# Exploring substitutions in a minibinder against TusB

The target was the sulfurtransferase complex subunit TusB from Alcanivoracaceae.

Target sequence: MLHLIAFETLDAPLAEACLALYRDGDVCVFADGGALVAAAFPLRGPGYVLEGAAPARPPAGLETIDHDRFVALMAEHGPVTSWYP

Starting minibinder sequence: RSPAEAAAEEVRERLPDAEYAIRARIDGRPLYLWPPAPGLPPPPPPEDGALSETVRLRGEDVYFRFDPDTAVLSASADPDRPPPAHPFARLRR

Co-folded model of the target and the binder:
């Protein structure tokens, strides 16, 4: 499963629901305000930051991907769940 | 099976303790993430033709919506928030 993450904090109900669904090996793509949580998210699989996410400085250790790469990840690691506040 | 049905099945397998499930409608066909509670009628289909679900998880309501144009299941804490367009703009026709 691929998670597209746009919530900005881990202490909100939406993040709790995401972590309840999350399993080892799931792919996370942080988009929009989700870049704010990327460094703190307890990843147990691949993580990426989608180009154009805020803030403009991505967290260390995560690859920034373009939309074509994101579409490829969606096709490979579906189903996709997006998490928007 | 359709992408909507595959996504619904995966969510159902990962959240077996969800207290209720609701149906959605994709292209006039109902889709259920979970069966309705025993003895209750199925809820009416959503108006927009997308998967629209309320799932109670750990005492919180989470609103799932399936976008048939992108084949993406969206989850939100706000039932009135539309899916964002910008990550999927290239997939819309």

Every structure and effect described here was computationally predicted rather than measured.

## Step 1: L15H + F64S

In the presence of L15H + F64S, predicted binding appeared diminished. The binder's loop residue L15 had rested against target A20 and L21, and its strand residue F64 against target W83. The variant could not be placed reliably on the target. Losing hydrophobic contact was a plausible cause, though neither substitution was tested alone. The starting design remained the template, the best design so far.

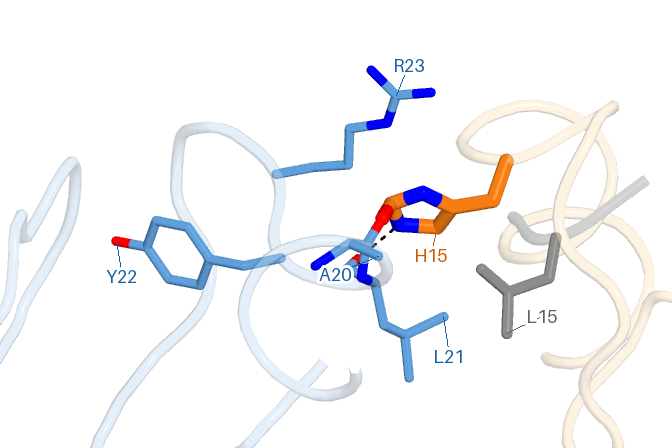
L15H near target A20, L21 and R23, with the old side chain gray, the new one orange and target residues blue. Throughout, dashed lines are the polar contacts of just the one model drawn; the description keeps to bonds found in a majority of the models.

## Step 2: S74H

S74H probably left the binder holding on more tightly, according to the prediction. On the binder's fifth strand, serine had only grazed target S82, whereas histidine formed a hydrogen bond with it. The longer polar side chain may have bridged the gap better. S74H entered the template.

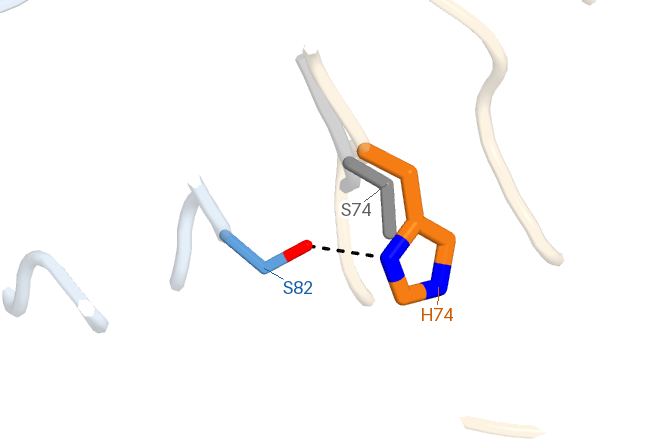
S74H beside target S82.

## Step 3: W34M

W34M came out as probably indistinguishable from the template in predicted binding. The binder's loop tryptophan had touched target A17, while methionine found no lasting partner, and binder L73 lost contact with target T81. Those contacts seemed dispensable, and the template stayed unchanged.

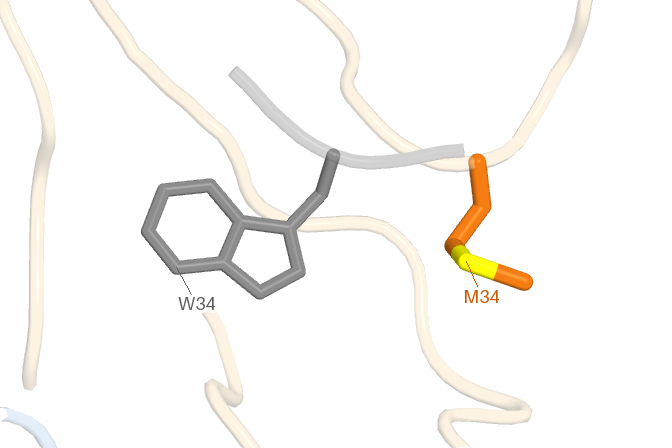
W34M, with the old binder overlaid on the new pose and no target residue close enough to draw.

## Step 4: E60R

Engineered into the template, E60R preserved predicted binding. This position on the binder's fourth strand still touched target P13 and gained a salt bridge to target E16. Losses elsewhere, including the hydrogen bond from binder S76 to the backbone of target Y84, may have offset the new charge pair. E60R was not kept.

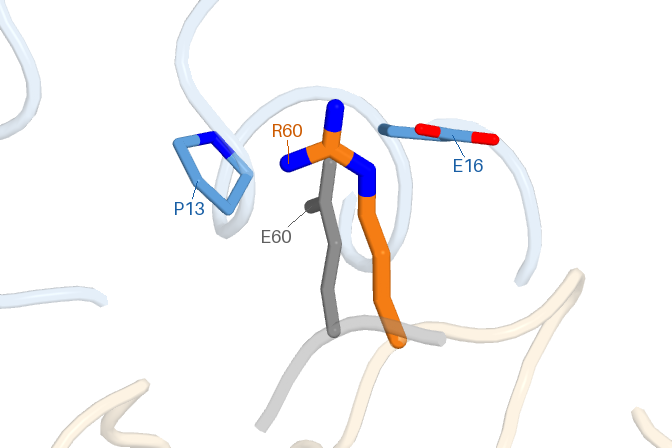
E60R near target P13 and E16, with the old binder overlaid on the new pose.

## Step 5: P87R

With P87R present, modelled binding appeared enhanced. Proline in this binder loop had leaned on target L4. Arginine kept that contact, reached target L50 and formed a salt bridge with target D32. Its long hydrocarbon stem and positive tip seemed to suit a patch combining leucines with an acid. P87R joined the template, even though a few other contacts lapsed, including binder H74's hydrogen bond.

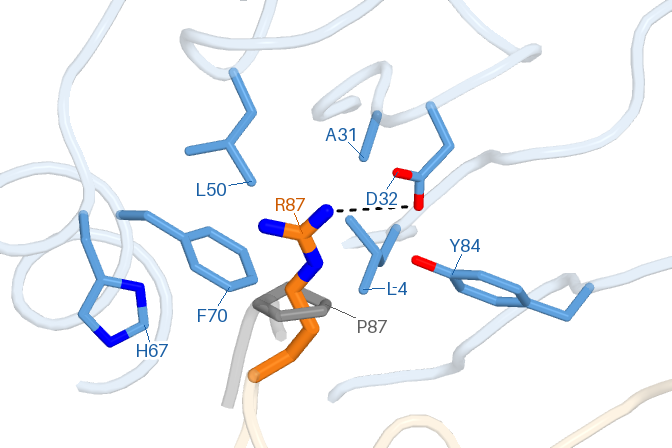
P87R among target L4, D32, L50 and their neighbours.

## Step 6: P35I

P35I probably left the binder attached just as tightly in the prediction. The loop proline had lacked a consistent partner, and isoleucine reached target P79. That extra hydrophobic contact apparently added little, so the template retained proline.

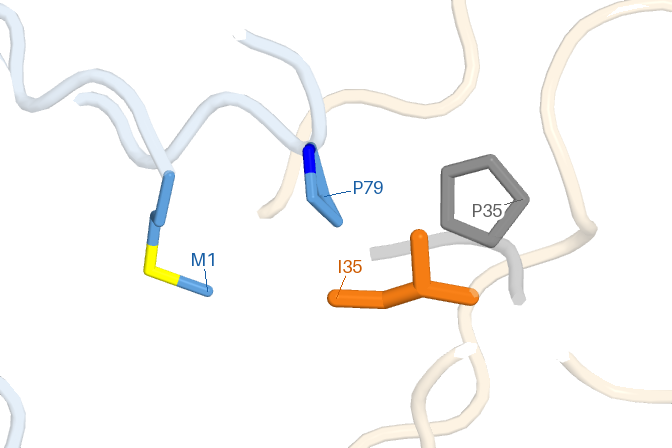
P35I near target M1 and P79.

## Step 7: R87K + R90N

For R87K + R90N, predicted binding was about level with the template. Binder K87 maintained the salt bridge to target D32 and the contact with L50, though not with L4. Binder N90 still touched target V71 but gave up the salt bridge to D68. This suggested that either positive residue could serve at position 87 and that the charge at 90 was optional. Neither substitution was adopted.

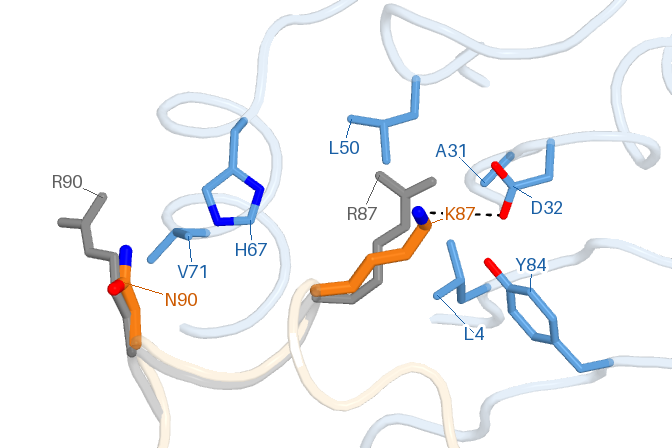
R87K + R90N with target residues including L4, D32, L50 and V71.

## Step 8: E53M

Built into the template, E53M tightened predicted binding. Neither glutamate nor methionine on the binder's third strand made lasting contact with the target, so direct contacts did not explain the gain. The effect may have been indirect: in the binder's first helix, E13 gained a salt bridge to target R23, and R14 added contacts with target A20 and L21. E53M was carried forward.

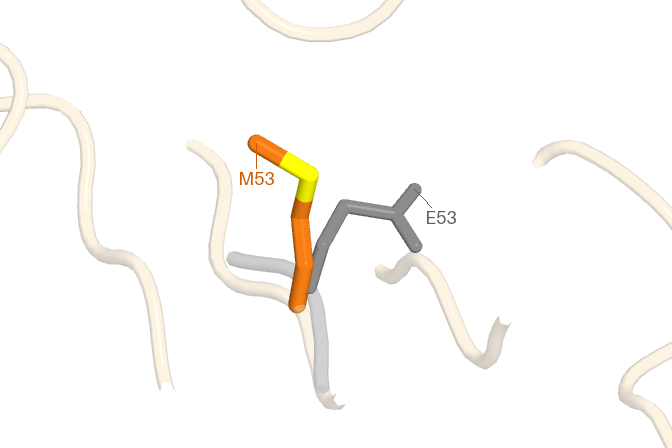
E53M, with no target residue near enough to show.

## Step 9: L73S

In the presence of L73S, computed binding appeared unaffected. Like leucine, serine on the binder's fifth strand touched target T81 and formed backbone hydrogen bonds with target V80 and S82. Strand pairing runs through the main chain, which probably explained why a small polar side chain was tolerated. The template kept leucine.

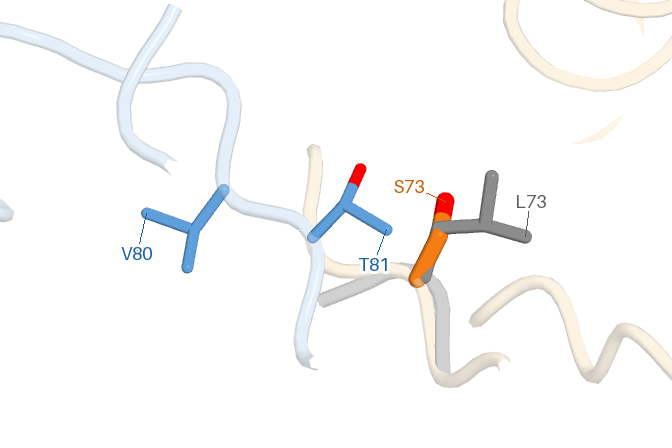
L73S alongside target V80 and T81.

## Step 10: R90L

R90L probably left predicted affinity where it was. Leucine in this binder loop lost the salt bridge to target D68, stayed against target V71 and added contact with target H67. As in step 7, that salt bridge looked expendable. The template did not change.

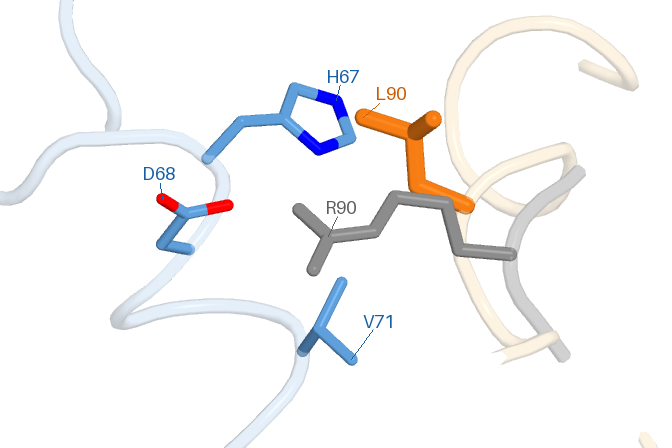
R90L near target H67, D68 and V71.

## Step 11: E13S

E13S registered as probably no different from the template in modelled binding. Shortening this binder helix residue removed its salt bridge with target R23 and left no stable contact. That made the bridge an unlikely sole explanation for the gain in step 8. E13S was set aside.

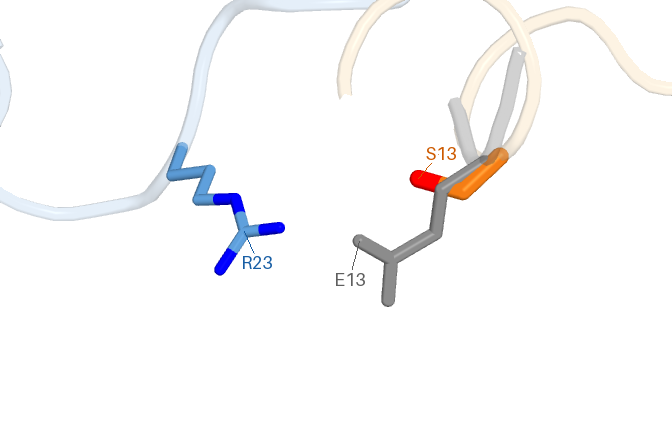
E13S beside target R23.

## Step 12: L57H + A71W

Introduced together, L57H + A71W strengthened predicted binding. On the binder's third strand, L57 had touched target P13 and A17, whereas histidine settled against target A20. Position 71 on the fifth strand only brushed target V80, before and after. Contacts along the binder's helix also shifted: V11 met target L21, R14 reached target M1 and the L21 backbone, and salt bridges to target R23 disappeared. Neither substitution could be credited alone, and both entered the template.

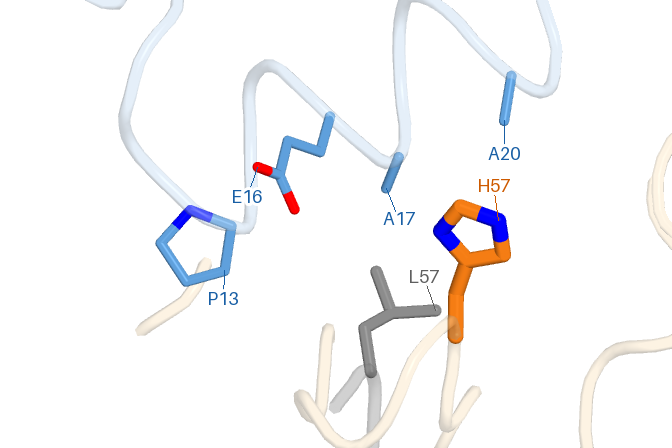
L57H near target P13, E16, A17 and A20.

## Step 13: H86F

With H86F in place, predicted binding appeared greatly diminished. The binder's loop histidine had scarcely met target H67, while phenylalanine lay against target L4 and Y84. Meanwhile, binder R87 lost target L4, binder S76 lost its hydrogen bond to target Y84, and binder H57 left target A20. The hydrophobic ring may have competed for surface that other residues already used well. H86F was dropped.

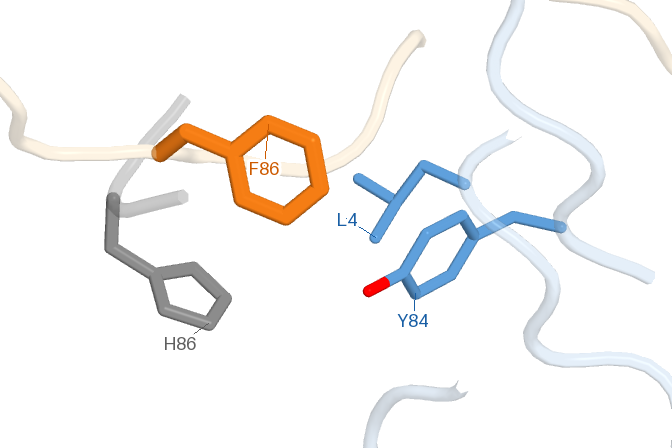
H86F beside target L4 and Y84.

## Step 14: R12L + R87L

R12L + R87L probably left the binder holding far less tightly, by the prediction. Binder helix position 12 had no persistent target contact in either form. At binder position 87, leucine touched target Y84 but lost target L4, L50 and the D32 salt bridge. Those losses were the likelier cause, although R12L could have contributed. The pair was discarded.

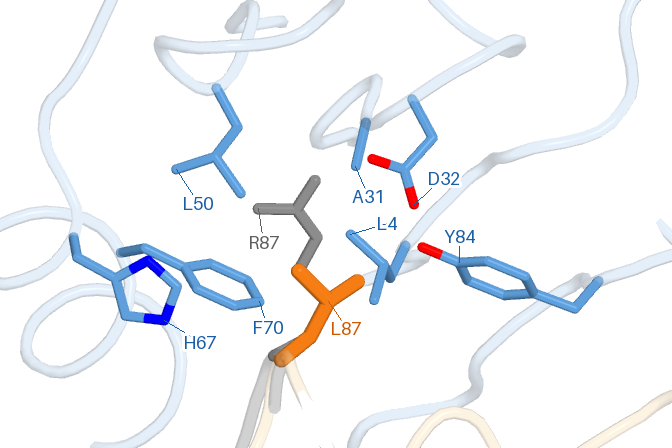
R87L among target residues including L4, D32, L50 and Y84.

## Step 15: R14H

R14H emerged from the prediction as probably looser than the template. From the binder's helix, arginine had contacted target M1, L21 and R23, with hydrogen bonds to the latter two and a salt bridge to target D26. Histidine retained only the packing against L21 and R23. Shorter and mostly uncharged, it seemed unable to sustain the polar network, so arginine stayed.

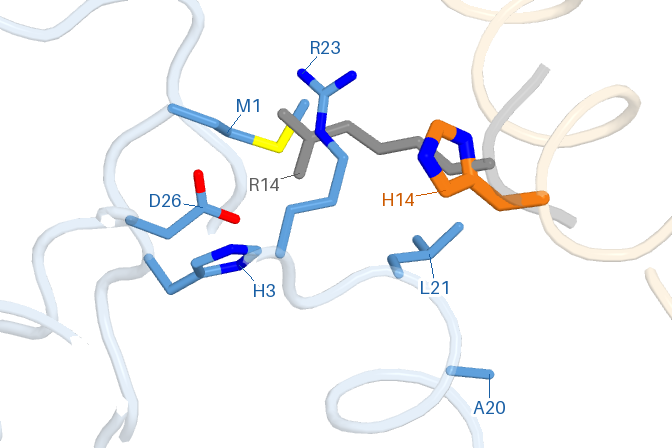
R14H with target residues including M1, L21, R23 and D26.

## Step 16: R87V

Engineered into the template, R87V loosened predicted binding. Valine touched target L4 and F70 but lost target L50 and the D32 salt bridge. Binder H86 picked up a hydrogen bond to D32, apparently without making up the difference. This lone substitution supported the idea that binder position 87 benefited from length and positive charge, which arginine and lysine shared and proline, leucine and valine lacked. It was not kept.

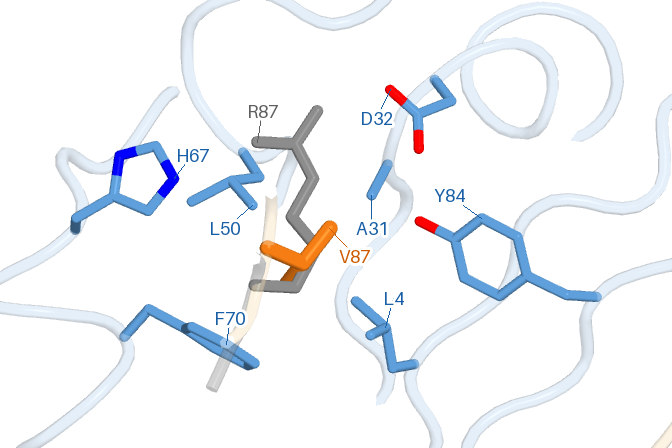
R87V among target residues including L4, D32, L50 and F70.

## The final design

The best design came from step 12 and carried E53M + L57H + A71W + S74H + P87R. Its predicted binding was far better than the starting design's, and its interface was modelled with confidence.

Final sequence: RSPAEAAAEEVRERLPDAEYAIRARIDGRPLYLWPPAPGLPPPPPPEDGALSMTVRHRGEDVYFRFDPDTWVLHASADPDRPPPAHRFARLRR

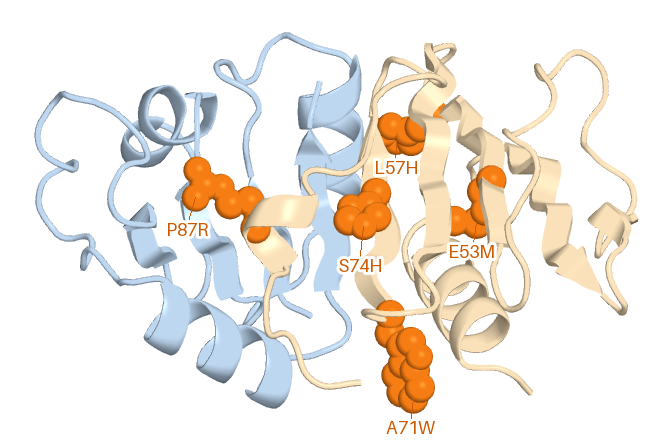
The final complex, with the target pale blue, the binder pale orange and side chains that differ from the start as orange spheres.

## What TusB wants from a binder

The predictions favored a binder whose fifth strand paired with the target's last strand, through backbone hydrogen bonds from binder positions 73 and 75 to target V80, S82 and Y84. Binder position 73 accepted leucine or serine, while 74 did better with histidine than serine beside target S82.

They also favored long, positive side chains at two sites where an acid lay near hydrophobic residues. Binder R14 engaged target M1, L21, R23 and D26, and binder R87 engaged target L4, L50 and D32, with lysine a plausible alternative at 87. Salt bridges from binder positions 13, 60 and 90 brought no clear benefit.

The favored design kept hydrophobic binder L15 against target A20 and L21, and binder F64 against target W83. Binder M53 and the H57 and W71 pair also improved predicted binding, for less certain reasons.

The predictions argued against making binder positions 15 and 64 polar together, replacing R14 or R87 with shorter, neutral residues, and placing phenylalanine at 86, where new contacts came with the loss of established ones.